# Nanobody mutants modeled against a Marinobacter DUF2218 protein

The target is a DUF2218 domain-containing protein from an unclassified Marinobacter.

Target sequence: MKKESPPVKTLQTIVAIEQPSLLLNRLCKHFRHKVPAEWDEHQGRVEFKPGLCLLTAEGNRLHILLEAETDSALESLKMILDIHIQRMARKEELELTWESAPT

Starting nanobody, numbered sequentially along the chain: DVQLVESGGGLVQAGGSLGLSCAASGTSISSGRVGWYRQAPGKQREMVATSFSNFKPNYADSAKGRFTISRDNAKNTVYLQMNSLKPEDTAVYYCNYLNFNPGQLAQEYWGQGTQVTVSS

Co-folded model of the target and the binder:
């Protein structure tokens, strides 16, 4: 029997950056002004209206996972993250590739 | 290989309580996002509760104030305590784990489900 997936959809990316915890802090601190957010040096959770953003920093990588009920909501979250990551990572040209979680 | 096995389902009267467990093997759940979903006959599967790190859990509106998600990392097990049960809570309950280890793309895992039936 084929397993039915829930309507929750995901997109994820891994950002290669020298100081991933610094980027984590900048992102979460910025969004905390607008939406609920909790974070520490290694992990973060931001509760946007269209969906949820989970972050994990280790080594030279920041892993970002987006969750939402619709593709439209995921695209909105992706756009928000793309813009703010580019701005807050500063002078690095980051190439972000977003992928769905495999099942 | 990763396995999630739910247990604790059964028949309970409205107003009653039931505790579900989900034992994970083949991976540690400590670094990932865990969750409980449910599917009633003829309906889409829906989120009930999720937990990530030490942060505040997320709950569906229908679960807030009645259900509590928790985990025991030493036992590699996720729990759902359900109180004040209603007939509307009747469903197959599924454990879900999103592997969220640093430097790896997340992978999603599901258990086989456990039936919860709430009689009026």
């Amino acid at each position: 029997m084929k397993k039915e997936s829930p309507p929750v959809k995901t997109l994820q990316t891994i950002v290669a950056i020298e100081q991933p915890s610094l980027l984590l802090n900048r992102l979460c601190k910025h969004f905390r002004h607008k939406v609920p957010a909790e974070w520490d040096e290694h992990q973060g959770r931001v509760e946007f209206k269209p969906g949820l953003c989970l972050l994990t920093a280790e080594g030279n990588r920041l892993h970002i996972l987006l969750e939402a009920e619709t593709d439209s909501a995921l695209e909105s979250l992706k756009m928000i993250l793309d813009i703010h990551i580019q701005r807050m990572a500063r002078k690095e040209e980051l190439e972000l590739t977003w992928e769905s979680a495999p099942t | 290989d990763v396995q999630l096995v739910e247990s604790g389902g059964g028949l309970v009267q409205a107003g009653g309580s039931l505790g579900l467990s989900c034992a994970a093997s083949g991976t540690s759940i400590s670094s990932g996002r865990v969750g409980w979903y449910r599917q009633a006959p003829g309906k889409q599967r829906e989120m009930v509760a999720t937990s990530f790190s030490n942060f505040k859990p997320n709950y569906a509106d229908s679960a807030k104030g009645r259900f509590t998600i928790s985990r025991d990392n030493a036992k590699n097990t996720v729990y759902l305590q359900m109180n004040s049960l209603k007939p509307e809570d009747t469903a197959v309950y599924y454990c879900n784990y999103l592997n969220f280890n640093p430097g790896q793309l997340a992978q999603e895992y599901w258990g086989q489900g456990t039936q919860v039936t709430v009689s009026s």

All structures and binding effects described here are computed, and none has been tested by experiment.

Mutant 1. The first mutation is G to L at position 103 in CDR3, where glycine only grazes target I14 and R61. The mutant is predicted to bind more tightly and becomes the running best. Leucine remains just as peripheral, but binder F100 gains target I64, binder P102 gains target A57, and binder N101 forms a backbone hydrogen bond to target H63. Replacing a flexible glycine may help the loop settle against these strands.

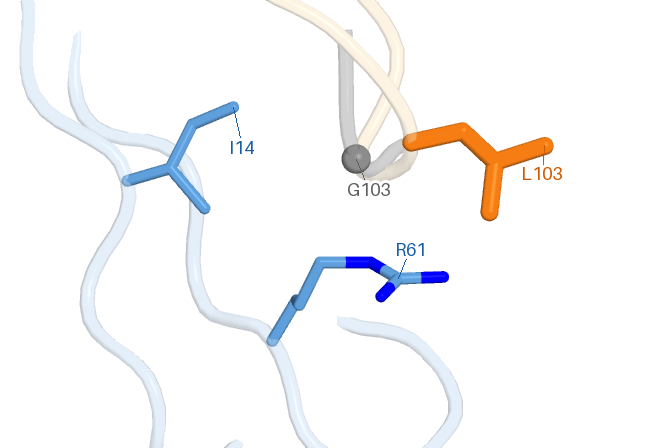
G to L at position 103 near target I14 and R61, with the old side chain gray, the new one orange and target residues blue. Dashes in these pictures mark polar contacts in a single prediction; only those that persist from model to model count as bonds in the text.

Mutant 2. CDR3 receives L to Y at position 98 and L to I at 103. L98 packs against target L65, while L103 lightly brushes target I14 and R61. Predicted affinity falls. Y98 adds target T10 and A101 and I103 stays marginal, but binder P102 loses target A57. The extra bulk or new branching may disturb the loop.

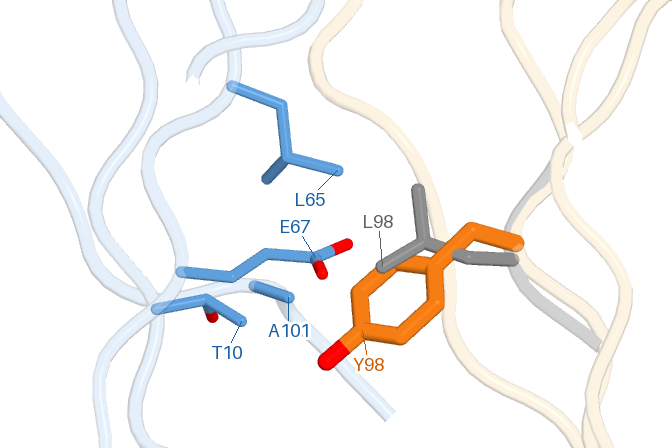
L to Y at position 98, with target T10, L65, E67 and A101.

Mutant 3. This mutant combines R to N at position 33 in CDR1 with N to F at 96 and F to Y at 100 in CDR3. R33 packs on target L54 and forms a salt bridge with E67, N96 has no stable contact, and F100 covers target L54, L55, T56, H63, I64 and L65. The result ranks far lower. N33 trades the salt bridge for a hydrogen bond, F96 stays unengaged, and Y100 hydrogen-bonds to the target backbone. Losing the charge pair or burying a hydroxyl could each be costly.

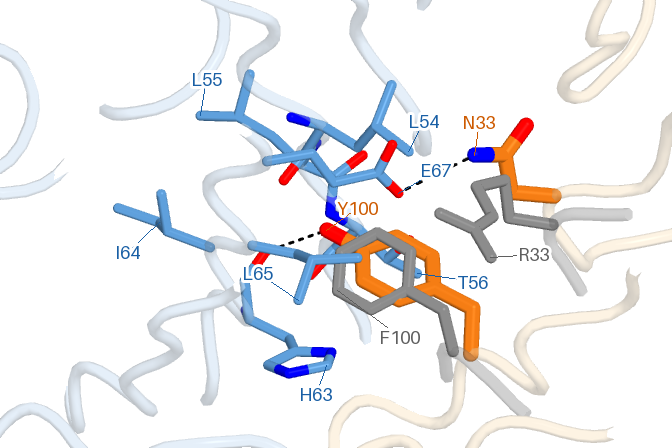
F to Y at position 100 and R to N at 33, with target L54, T56, H63, L65 and E67.

Mutant 4. The mutations are F to L at position 100, which lies across the target strands around L54 and L65, and Q to E at 104, which makes a backbone hydrogen bond to target H63. The calculation strongly disfavors the pair. L100 keeps only target L54, H63 and L65, E104 has no lasting contact, and binder L98 leaves target L65. A smaller side chain at 100 probably anchors CDR3 less well.

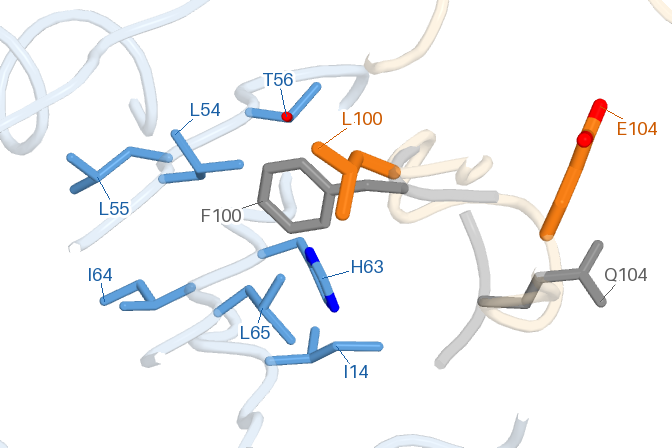
F to L at position 100 and Q to E at 104, with target I14, L54, T56, H63 and L65.

Mutant 5. N to G at position 96, which has no steady target contact, accompanies N to D at 101, which shares a backbone hydrogen bond with target H63. Much weaker binding is predicted. D101 retains that bond, but binder Y37 and P102 lose target V8 and A57, respectively. These modest changes do not explain so large a drop.

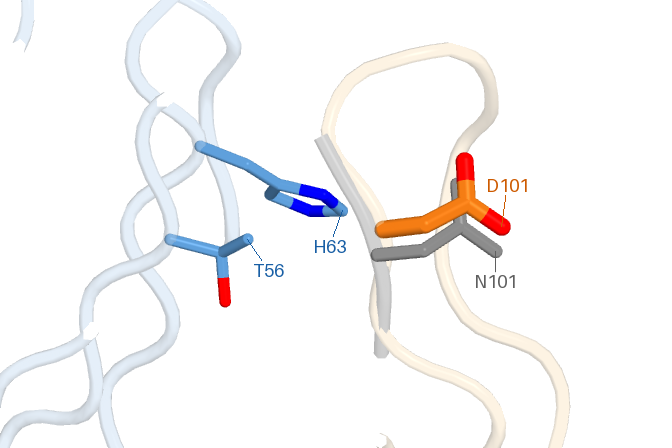
N to D at position 101, with target T56 and H63.

Mutant 6. R to N at position 33 is joined by T to S at 50 in CDR2 and L to Y at 98. The old residues contact target L54 and E67, L52 (faintly), and L65, respectively. Predicted affinity falls sharply, and the model finds no reliable binding arrangement. Altering both the salt bridge and nearby hydrophobic packing may be too disruptive.

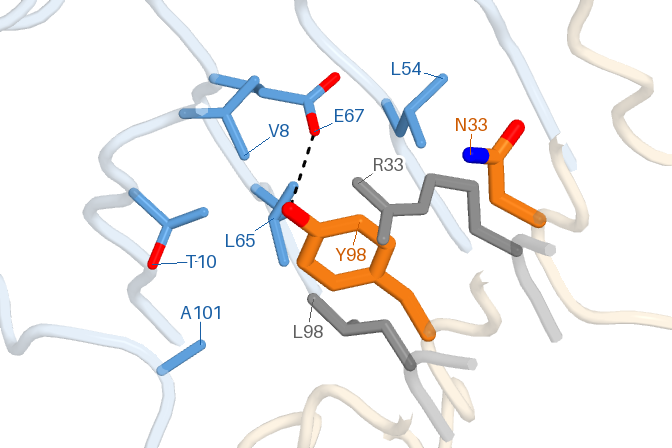
L to Y at position 98 and R to N at 33, with target T10, L54, L65 and E67.

Mutant 7. R to H at position 33 replaces the partner of target E67, and L to E at 98 replaces a residue resting on target L65. The mutant ranks far lower, with no dependable placement on the target. Histidine is shorter than arginine and mostly neutral, while glutamate probably suits a leucine contact poorly.

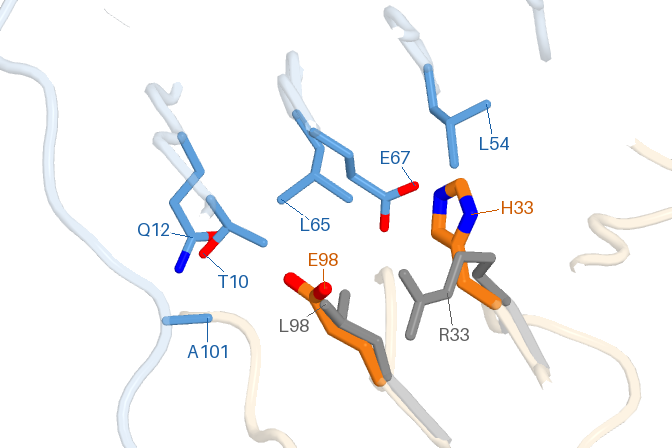
L to E at position 98 and R to H at 33, overlaid on the earlier design's pose, with target L54, L65 and E67.

Mutant 8. CDR2 receives F to W at position 52 and K to S at 56. F52 packs on target Q43 and L54, and K56 makes backbone hydrogen bonds with target E38 and R45. The pair is expected to enhance affinity and is carried forward. W52 extends to target G44 and R45, while S56 keeps the backbone bonds and adds a hydrogen bond to E38. The broader ring and the small hydroxyl may both help, although binder E108 now sits near the like-charged target E67.

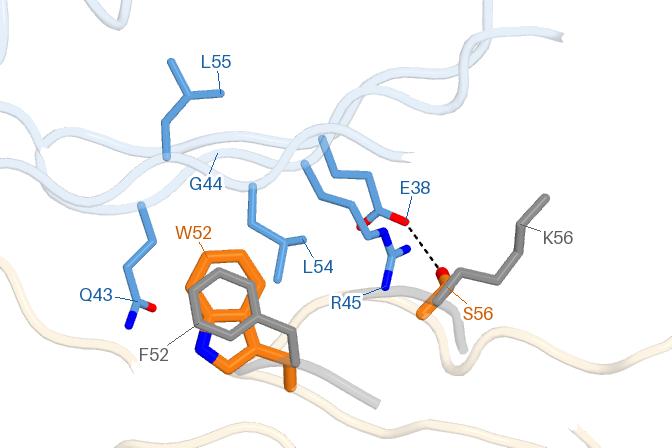
F to W at position 52 and K to S at 56, with target E38, Q43, G44, R45 and L54.

Mutant 9. The mutations are W to F at position 52, F to L at 100 and L to P at 105. W52 covers target Q43 through R45 and L54, F100 spans L54 through T56, H63 and L65, and CDR3 residue L105 meets Q12, I14 and E99. The mutant is predicted to bind more weakly. The nanobody shifts, F52 loses target G44 and R45, L100 holds only L54 and L65, and P105 disengages. Reduced packing is the likely cause.

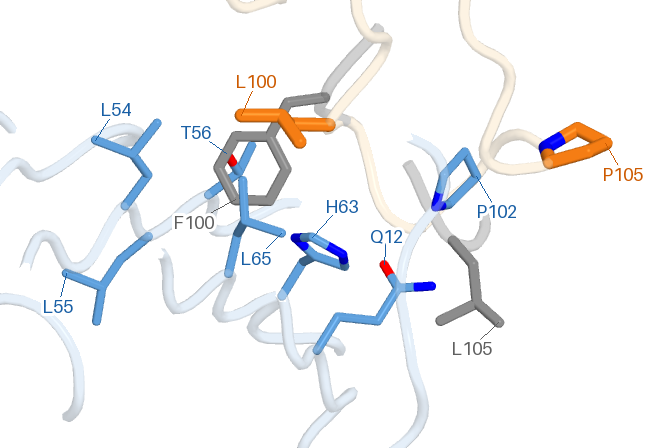
F to L at position 100 and L to P at 105, with target Q12, L54, T56, H63 and L65.

Mutant 10. F to L at position 100 is made alone, replacing the ring that lies on target L54, L55, T56, H63 and L65. It ranks lower than the running best. Leucine reaches only L54, and binder N101 and Q104 lose their backbone bonds to target H63. The ring thus appears both to cover this patch and to position the neighboring loop residues.

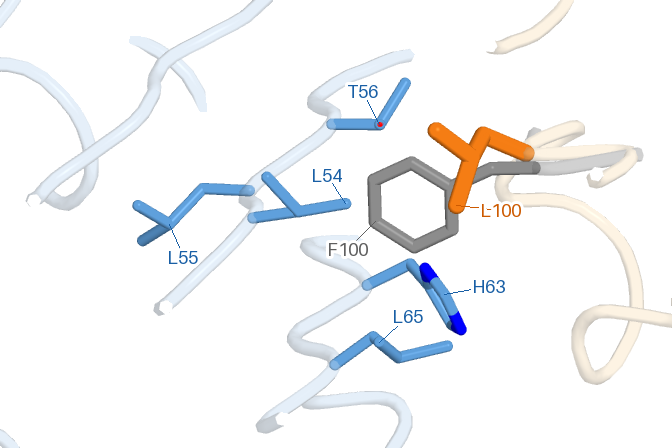
F to L at position 100, with target L54, L55, T56, H63 and L65.

Mutant 11. CDR2 takes N to T at position 54, which has no consistent contact, and F to L at 55, which packs on target E38, W39 and Q43 through R45. These mutations are expected to reduce affinity. T54 gains a hydrogen bond to target D40, but L55 loses Q43 and binder W52 loses target R45. The new bond may not make up for the thinner packing.

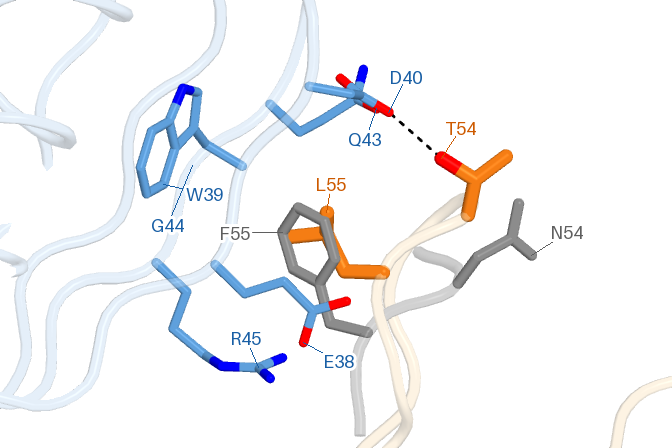
F to L at position 55 and N to T at 54, with target E38, W39, D40, Q43 and R45.

Mutant 12. L to D at position 98, F to L at 100 and L to G at 105 replace residues lying on target L65, the patch around L54, and the Q12 and I14 region, respectively. The calculation heavily disfavors this mutant and cannot place it with confidence. CDR3 has probably lost too much hydrophobic surface.

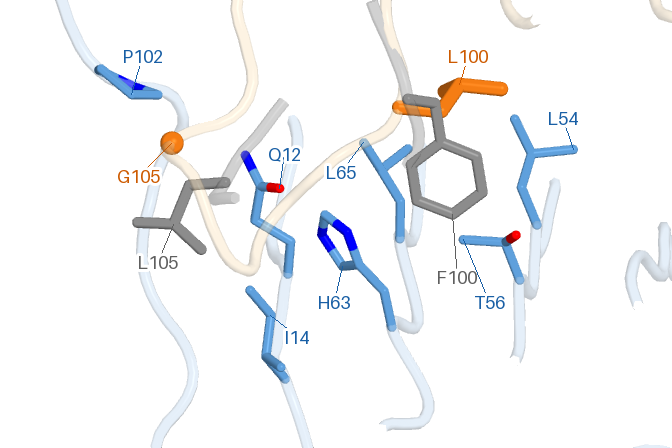
F to L at position 100 and L to G at 105, overlaid on the earlier design's pose, with target Q12, I14, L54 and L65.

Mutant 13. The CDR3 mutations are N to S at position 101, L to D at 103 and A to N at 106. N101 and A106 make backbone hydrogen bonds to target H63 and Q12, respectively, and L103 skims I14 and R61. Predicted affinity drops steeply, and the binding geometry is uncertain. A changed loop shape could break the backbone bonds, but no single mutation can be blamed.

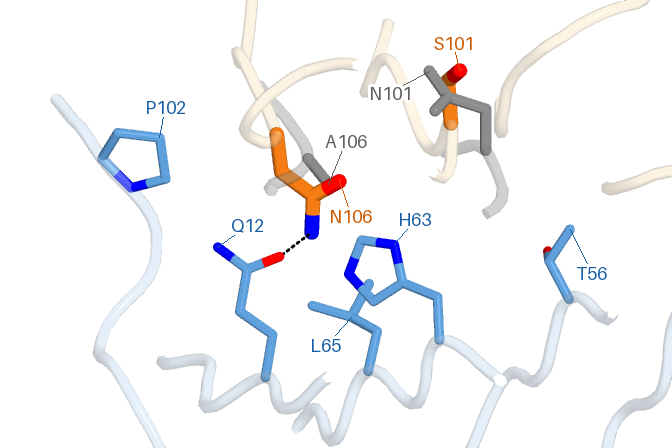
A to N at position 106 and N to S at 101, with target Q12, T56 and H63.

Mutant 14. This mutant carries L to T at position 103, Q to E at 104 and E to S at 108. L103 is at the fringe of target I14 and R61, Q104 has its backbone bond to H63, and E108 lies close to target E67. Predicted affinity rises, and the mutant becomes the running best. Binder T103 and E104 preserve the old contacts, while S108 packs on the target's C-terminal T103. Relief of repulsion with E67 is a plausible reason, though that mutation is not tested alone.

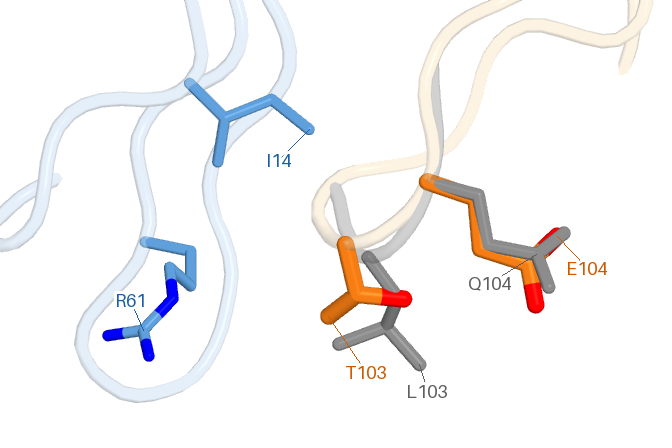
Q to E at position 104 and L to T at 103, with target I14 and R61.

Mutant 15. F to L at position 100, on the patch around target L54, is paired with N to D at 101, whose backbone bond is to target H63. The mutant is predicted to bind far more weakly. L100 packs only on L54, with a backbone bond to T56, and both D101 and binder E104 lose H63. D101 now lies near target E58, so repulsion may compound the lost packing.

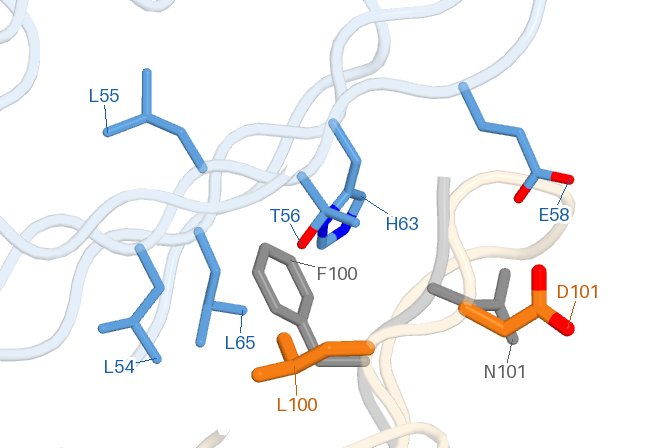
F to L at position 100 and N to D at 101, with target L54, T56, E58, H63 and L65.

Mutant 16. CDR3 receives F to T at position 100, L to Y at 105 and A to E at 106. F100 sits between target L54 and L65, L105 touches Q12, I14 and E99, and A106 has a backbone bond to Q12. The mutant ranks much lower and yields no trustworthy complex. Threonine is probably too small to replace the ring, and the larger residues may crowd target Q12.

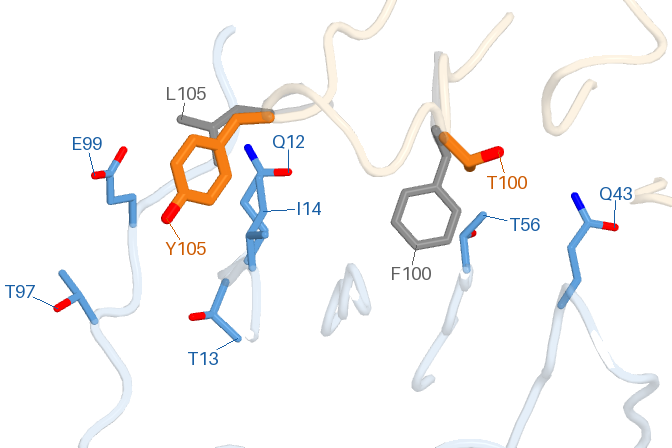
F to T at position 100 and L to Y at 105, with target Q12, I14, T56 and E99.

Mutant 17. F to L at position 55 and N to Q at 58 in CDR2 accompany P to A at 102 in CDR3. F55 packs on target E38, W39 and Q43 through R45, N58 just reaches R45 and E47, and P102 rests on T56 through E58. Predicted affinity is essentially unchanged, and the running best is kept. L55 loses Q43 and A102 loses A57, while the longer Q58 packs on target R45 and hydrogen-bonds to E47. The gains and losses may cancel.

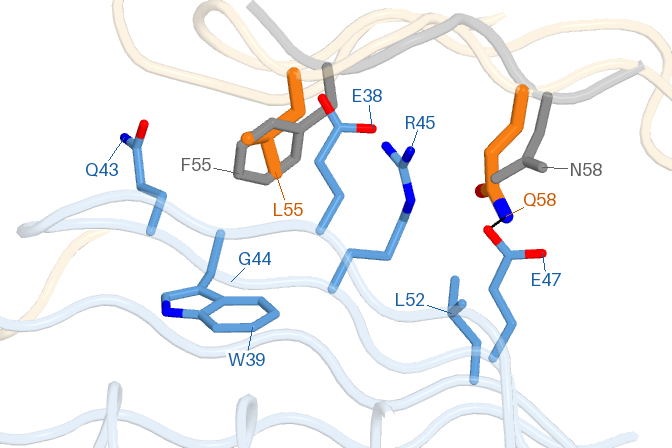
F to L at position 55 and N to Q at 58, with target E38, W39, Q43, R45 and E47.

Mutant 18. The mutations are R to K at position 33, S to G at 56 and F to M at 100. R33 pairs with target E67, S56 bonds to E38 and R45, and F100 covers the patch around L54. The combination is expected to reduce affinity greatly, and its position on the target is unresolved. Although charge and hydrophobicity are conserved, removing the guanidinium, hydroxyl and ring together may weaken all three CDRs.

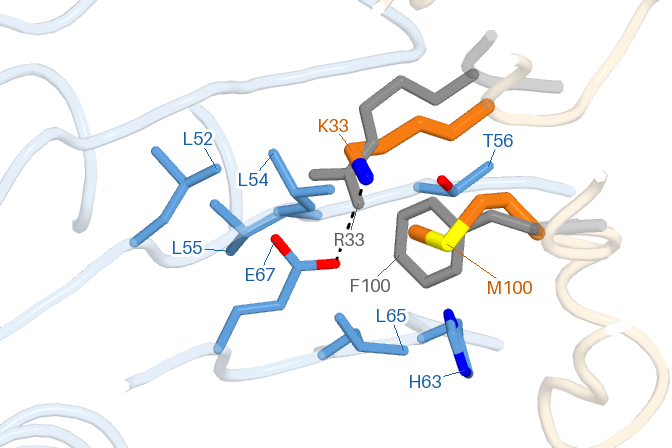
F to M at position 100 and R to K at 33, with target L54, T56, H63, L65 and E67.

The best design overall is mutant 14, which ranks far higher than the start and has a confidently predicted interface. It carries F to W at position 52, K to S at 56, G to T at 103, Q to E at 104 and E to S at 108.

Final sequence: DVQLVESGGGLVQAGGSLGLSCAASGTSISSGRVGWYRQAPGKQREMVATSWSNFSPNYADSAKGRFTISRDNAKNTVYLQMNSLKPEDTAVYYCNYLNFNPTELAQSYWGQGTQVTVSS

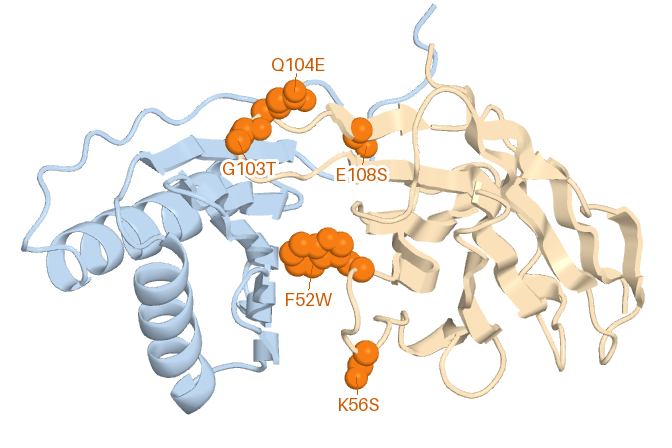
The final complex, with the target pale blue, the binder pale orange and side chains that differ from the start as orange spheres.

The predictions favor a binder that lays aromatic and aliphatic side chains across the target's strands. The clearest preference is phenylalanine at position 100, over target L54, T56, H63 and L65, where leucine alone lowers predicted affinity. Evidence from combined mutations supports leucines at 98 and 105, against target L65 and I14 respectively, and arginine at 33 opposite E67. In CDR2, the calculation favors W52 with S56, providing a broad ring over target Q43 through R45 and a small hydrogen-bond donor for E38. F55 packs alongside, though leucine there is tolerated in one combination.

The favored CDR3 keeps backbone bonds from positions 101 and 104 to target H63 and from 106 to Q12. Position 103 accepts leucine or threonine in place of glycine, and a small neutral residue appears to suit 108. The predictions argue against shrinking the hydrophobic contacts, replacing R33, or placing acidic side chains at 98, 101 or 108, near target L65, E58 and E67 respectively.